User: The target is flagellar assembly factor FliW from Paludibaculum.

Target sequence: MQAIQTAYFGEVSFPEASVIRFERGLPGFEHETAFVSISREDCAPLIFLQSLATPKLCFVTMSVLPLCAGYQIDMQPDELSALRLPADCKPGIGSEFACLAIISVGEDGPPTANLMAPLVIHVPGSRAVQIIQADPAYQLRHPIGGPACS

Starting binder: MITSIELINDDGVYIIILIDEENDETITLEYDTKEEYKEGIRYLREEADDISDILKLALYLYEVFYLN

Structure prediction before any mutation:
């Protein structure tokens, strides 16, 4: 069991095996390679990805599926390589792959979800990568509470 | 400061429970109609000062995905 301090949740304890590794980092956060997920029943459906290194860095996310039930992961070979998976792997959302959209709250309008660049977690390997989807239906700032993406 | 919110919407029962775990305090808000309950949730999300931005986001998502 490890423990870290967090800005929003105080001290959080977790087993080392539960650490999610972004081995290539995230765009804009290239040195942030280790996160833990935090869930609370009163904050459903939110999933918080808390940096192990940086107490104030926490991504607010949720599964893409409530936002877009037909959401399909389409990973490029370099994105699969970031998960240490073969280039011919066909990831599907389920028990082995989670697909999370980062949520943003701005001054104007509803909260938005980044459906264009979701975080894909390979659960058995505890590795994640931010991917880029080519389908124009997957919006960078998808309004939450607006029309569902099919 | 409110640290937890319980939302009850079951068979005409409309209750919001606001919990301050650090001070062991609880506020129970009961509403007569679903419309008043929705307005209460909106007020907490938009106007309340003692509720964190994370809990306010969670209230918004509750309205979107669970309350209809």
């Amino acid at each position: 069991m490890q423990a870290i301090q967090t800005a929003y949740f105080g001290e959080v304890s977790f087993p080392e095996a539960s650490v999610i590794r972004f081995e290539r980092g995230l765009p804009g956060f290239e040195h942030e390679t280790a996160f833990v997920s935090i869930s609370r029943e009163d904050c459903a459906p939110l999933i918080f990805l808390q940096s192990l290194a940086t107490p104030k860095l926490c991504f607010v996310t949720m599964s893409v599926l409530p936002l877009c039930a037909g959401y399909q992961i389409d990973m490029q070979p370099d994105e699969l390589s970031a998960l240490r998976l073969p280039a011919d792997c066909k990831p599907g959302i389920g028990s082995e792959f989670a697909c999370l959209a980062i949520i943003s709250v701005g001054e104007d309008g509803p909260p938005t979800a980044n459906l264009m660049a979701p975080l894909v977690i390979h659960v058995p390997g505890s590795r994640a990568v931010q991917i880029i989807q080519a389908d124009p239906a997957y919006q960078l700032r998808h309004p939450i509470g607006g029309p569902a993406c099919s | 400061m409110i640290t937890s919110i319980e939302l009850i919407n079951d068979d005409g029962v409309y209750i919001i429970i606001l919990i301050d775990e650090e001070n062991d305090e609880t506020i129970t808000l009961e509403y007569d109609t679903k419309e008043e309950y929705k307005e209460g949730i909106r007020y907490l999300r938009e106007e309340a000062d003692d509720i964190s931005d994370i809990l306010k986001l969670a209230l918004y998502l509750y309205e979107v995905f669970y309350l209809n």

Advisor: All structures and effects of sequence changes here come from computational prediction, not measurement.

User: What are I54M, Y60V and V64I together likely to do to binding?

Advisor: Likely diminish it. In the binder's second helix, Ile54 normally meets target Tyr8 and Phe48, Val64 meets target Gly145, and Tyr60 lies against target Pro111 and Ile144, hydrogen-bonding to the latter's backbone. Valine cannot make that side-chain bond, but the mutant has no reliable placement, so blame is uncertain.

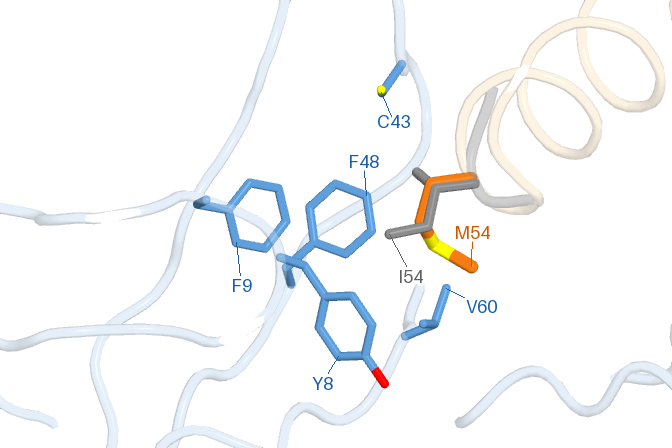
I54M overlaid on the earlier pose near target Tyr8 and Phe48, with the old side chain gray, the new orange and target residues blue. The close-ups each come from a single predicted structure, whose polar contacts are dashed; a bond that most other predictions lack is treated as absent in the text.

User: True or false: L57A with Y60K strengthens predicted binding.

Advisor: False; predicted binding gets weaker, with no dependable pose. Binder Leu57 nestles among target Leu46, Ile103, Val105 and Pro111. Shrinking it while replacing Tyr60's ring with a charge probably deprives this greasy surface of partners.

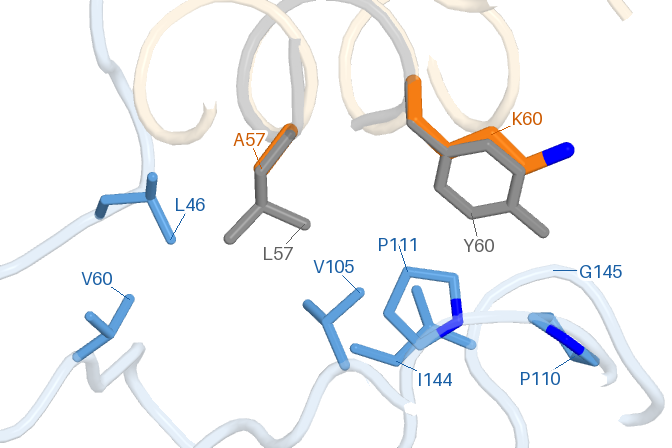
L57A and Y60K overlaid on the earlier pose near target Leu46, Val105 and Pro111.

User: Is predicted binding impaired by L44Y?

Advisor: No, it's preserved. Neither side chain at this spot in the binder's first helix steadily touches the target. The baseline remains the starting design.

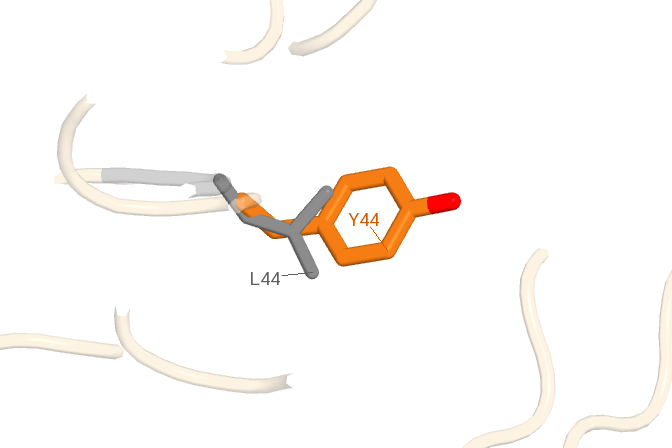
L44Y, with no target residue close enough to draw.

User: Do L7K and L55Y impair modelled binding?

Advisor: No, they improve it and become the baseline. On the binder's first strand, Leu7 had no steady contact, whereas Lys7 hydrogen-bonds to target Asp42's backbone. Binder Leu55 only grazed the target; Tyr55 hydrogen-bonds to its Arg40 and Asp42 and rests on Cys43. This polar patch seems to favor polar partners.

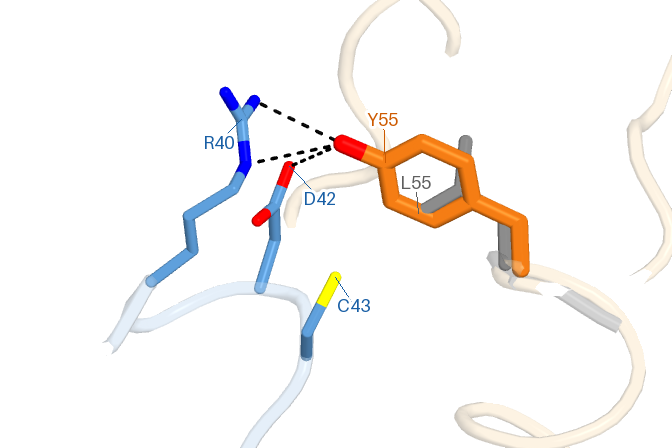
L55Y beside target Arg40, Asp42 and Cys43.

User: Which direction does predicted affinity move with I5F, K7H and Y60F?

Advisor: Sharply downward, leaving no trustworthy pose. Binder Ile5 and Lys7 both bonded to target Asp42, and phenylalanine lacks the hydroxyl Tyr60 can offer target Ile144. Any of the three could be responsible.

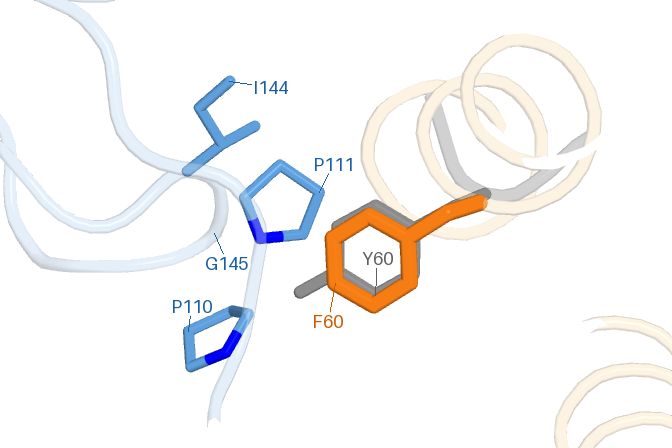
Y60F near target Pro111 and Ile144.

User: What should we expect from S4K, Y55Q and V64I?

Advisor: Enhanced predicted binding, making this the baseline. Binder Lys4 lies against target Asp42 instead of hydrogen-bonding as serine did. Gln55 keeps only tyrosine's bond to Asp42, while binder Glu21 gains a salt bridge to target Arg40. The larger Ile64 reaches target Ile144 as well as Gly145. The credit can't be divided.

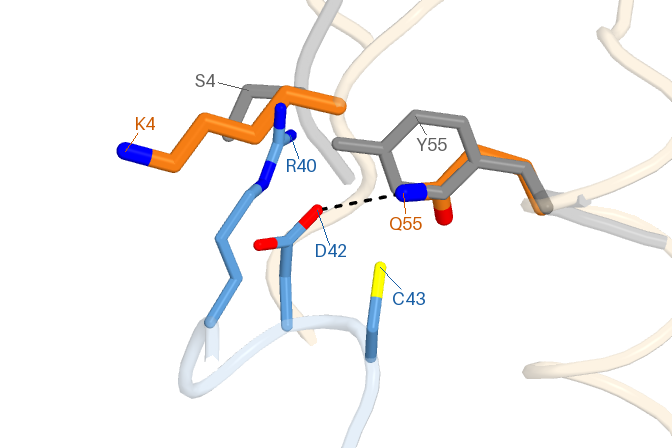
Y55Q and S4K beside target Arg40, Asp42 and Cys43.

User: True or false: I5M, L61Q and F65M strengthen predicted binding.

Advisor: False; it gets much weaker, and placement becomes unreliable. Binder Ile5 only brushed the target, but Leu61 covered its Pro45, Leu46 and Ile144, and Phe65 its Met62, Pro66 and Ile144. A polar amide and a lost ring probably suit that nonpolar surface poorly.

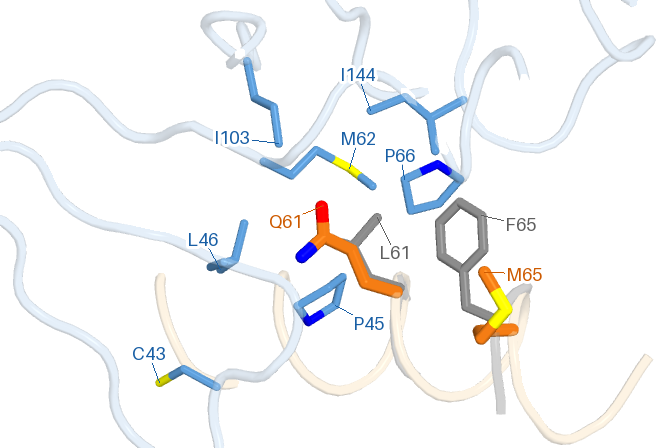
L61Q and F65M overlaid on the earlier pose near target Leu46, Met62 and Ile144.

User: Is modelled binding impaired by L57M?

Advisor: Yes, severely. Methionine still reaches target Leu46 and Ile103 but loses Val105 and Pro111. The binder's Glu21 salt bridge and Phe65's contact with target Ile144 also disappear. Leucine's branched shape apparently matters beyond its hydrophobicity.

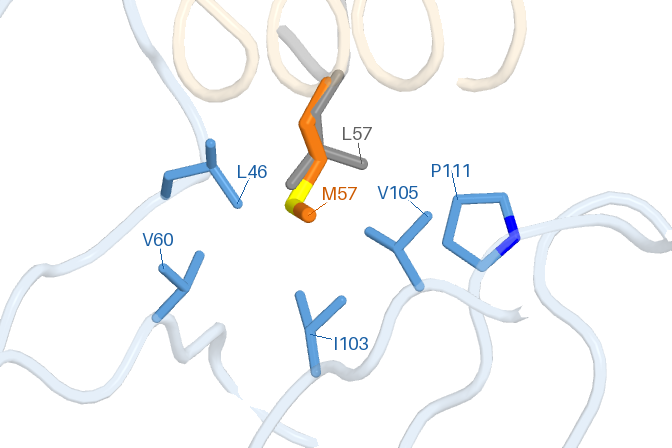
L57M among target Leu46, Ile103, Val105 and Pro111.

User: Do K4Y, I64K and F65Y impair predicted binding?

Advisor: Yes, greatly, and no credible pose emerges. The binder loses a positive charge beside target Asp42, while positions 64 and 65 bring a charge and a hydroxyl to the nonpolar area around target Ile144. Each is a plausible cost.

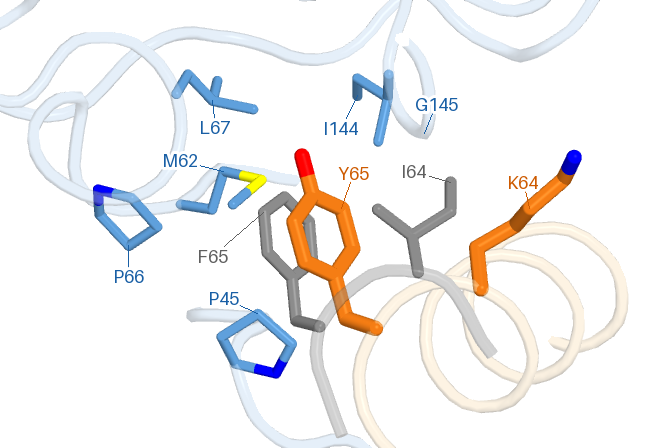
F65Y and I64K near target Met62, Pro66, Ile144 and Gly145.

User: Which way does predicted affinity move with K7Q and Q55E?

Advisor: Far downward, without a dependable pose. Both original binder residues hydrogen-bonded to target Asp42. Removing a positive charge and adding a negative one near that acid may cause repulsion.

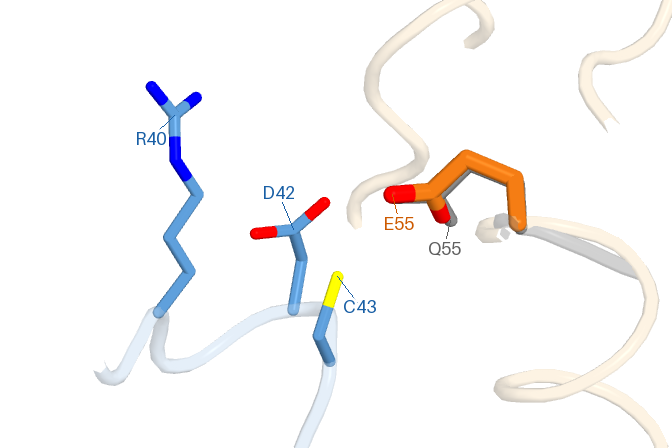
Q55E near target Arg40, Asp42 and Cys43.

User: What are R45Y, L61F and Y66L likely to do?

Advisor: Likely enhance binding, so they enter the baseline. Binder Phe61 keeps leucine's contacts and adds target Met62, Ile103 and Pro111, the last two of which binder Leu57 gives up. Binder Leu66 touches target Pro45 as well as Ala44, while position 45 has no steady contact either way. Fuller hydrophobic coverage is a plausible explanation.

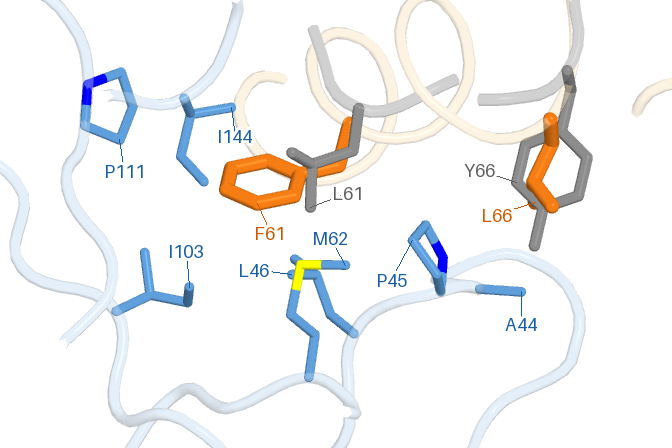
L61F and Y66L against target Ala44, Pro45, Met62, Ile103 and Pro111.

User: True or false: I15K, E47N and L66Y strengthen modelled binding.

Advisor: False; it gets weaker. Binder positions 15 and 47 make no steady target contact. Tyr66 keeps target Pro45 but loses Ala44, and binder Gln55 loses its bond to target Asp42. Leucine may fit better, though the other swaps could affect the fold.

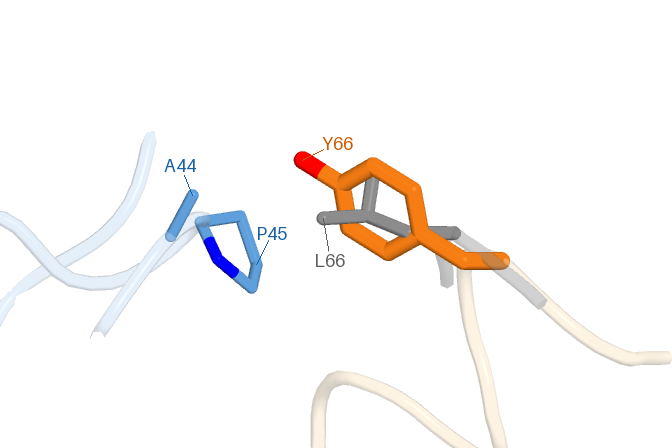
L66Y beside target Ala44 and Pro45.

User: Is predicted binding impaired by K7H and Y62W?

Advisor: Yes, heavily. Binder His7 loses lysine's bond to target Asp42's backbone. Trp62, like tyrosine, merely skims the target, and binder Leu66 slips off target Pro45. The lost bond or the added bulk could be responsible.

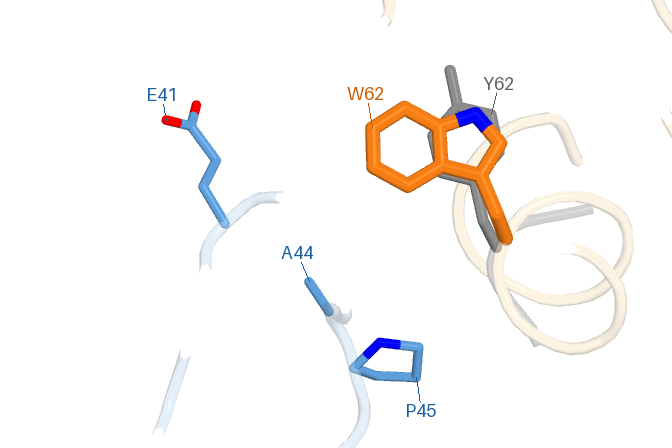
Y62W near target Glu41, Ala44 and Pro45.

User: Does A48G impair predicted binding?

Advisor: No, it improves it and joins the baseline. Neither residue in this binder loop steadily touches the target, so contacts don't explain the gain. Glycine might ease the turn between helices.

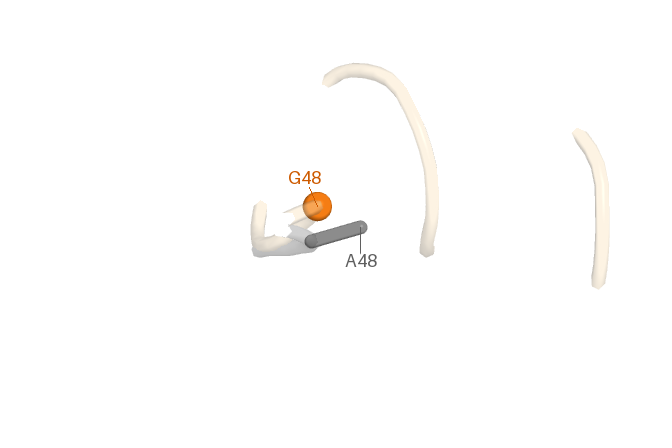
A48G, with no target residue near enough to show.

User: Where does predicted affinity go with E21S, I54L and Q55R?

Advisor: Steeply downward. Binder Ser21 loses the salt bridge to target Arg40, while Leu54 retains target Tyr8, Phe9 and Phe48. Binder Arg55 turns a hydrogen bond with target Asp42 into a salt bridge, yet that attractive pairing doesn't rescue the mutant.

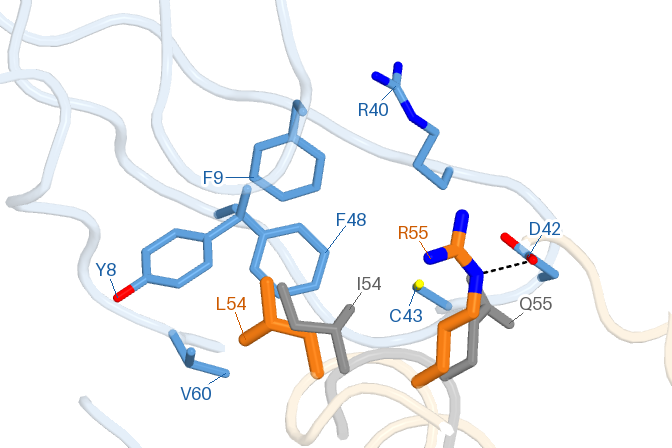
I54L and Q55R near target Tyr8, Phe48, Arg40 and Asp42.

User: What's the likely effect of Y31F, L57A and F65L?

Advisor: Greatly diminished predicted binding. Binder position 31 has no steady target contact. Ala57 keeps target Val105 but loses Leu46, and Leu65 only grazes target Pro45 and Met62, where phenylalanine also covered Pro66, Leu67 and Ile144. Binder Leu66 loses its contacts too. The smaller side chains probably leave gaps.

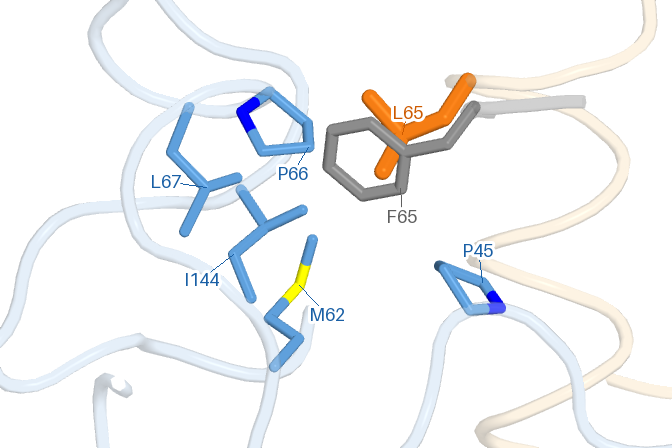
F65L near target Pro45, Met62, Pro66, Leu67 and Ile144.

User: True or false: F61L with Y62V strengthens predicted binding.

Advisor: False; it gets far weaker, and the binder shifts. Its Leu61 loses target Pro45, Met62 and Ile144, while Val62 settles on target Leu46. Binder Thr3, Lys4 and Glu21 let go of target Arg40 and Asp42. Leu61 served in earlier baselines, so the smaller residue at 62 may share the blame.

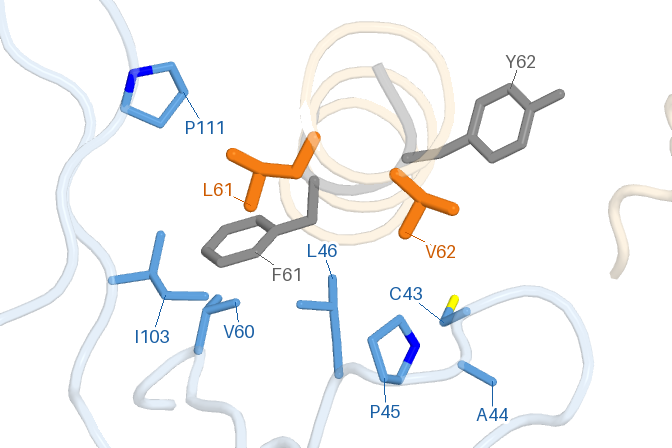
F61L and Y62V near target Pro45, Leu46 and Ile103, with the old binder overlaid on the new pose.

User: Is modelled binding impaired by F65M alone?

Advisor: Yes, drastically. Methionine keeps target Met62, Pro66 and Leu67 but misses Pro45 and Ile144. The broad ring seems to span this patch better than a flexible chain.

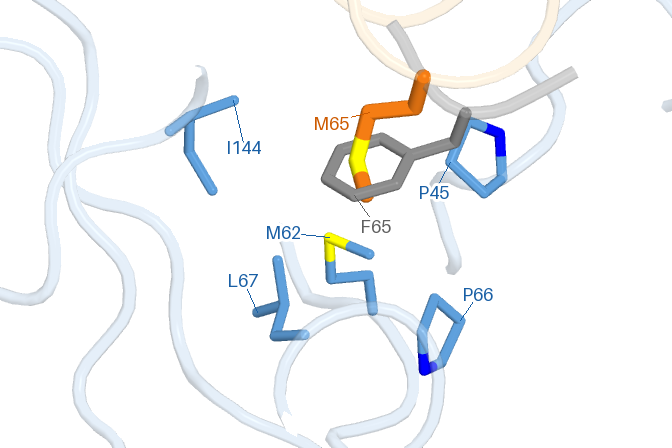
F65M among target Pro45, Met62, Pro66, Leu67 and Ile144.

User: Which design comes out best?

Advisor: The baseline carrying S4K, L7K, R45Y, A48G, L55Q, L61F, V64I and Y66L. Its predicted binding is far better than the starting design's, with a confidently modelled interface.

Its sequence: MITKIEKINDDGVYIIILIDEENDETITLEYDTKEEYKEGIRYLYEEGDDISDIQKLALYFYEIFLLN

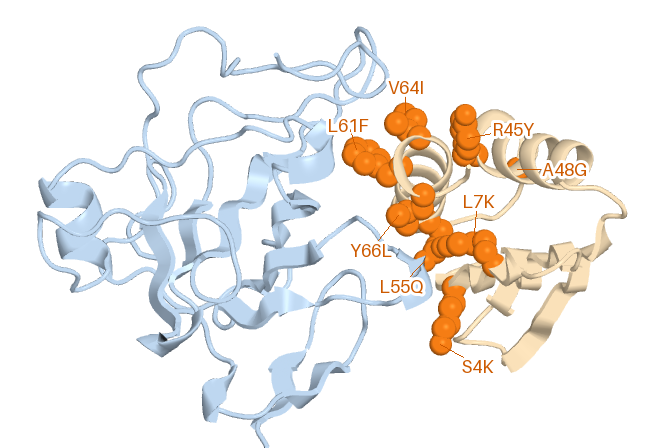
The final complex, with the target pale blue, the binder pale orange and changed side chains as orange spheres.

User: What does this target want from a binder?

Advisor: The predictions favor a closely fitted hydrophobic face on the binder's second helix. Single swaps give the clearest support to branched Leu57, against target Leu46 and Val105, and aromatic Phe65, spanning target Pro45, Met62 and Ile144. Phe61 sits between them, and Ile54, Ala58, Tyr60, Ile64 and Leu66 complete the face.

Beside it, target Arg40 and Asp42 favor polar partners: backbone bonds from binder Thr3 and Ile5, lysines at 4 and 7, acidic Glu21 and a neutral hydrogen-bonding residue at 55. Glycine is preferred at binder loop position 48.

The predictions argue against methionine at 57 or 65. Less certainly, since the swaps came in groups, they disfavor shrinking the hydrophobic face, adding polar groups within it, replacing Lys7 or Tyr62, and placing either charge at 55.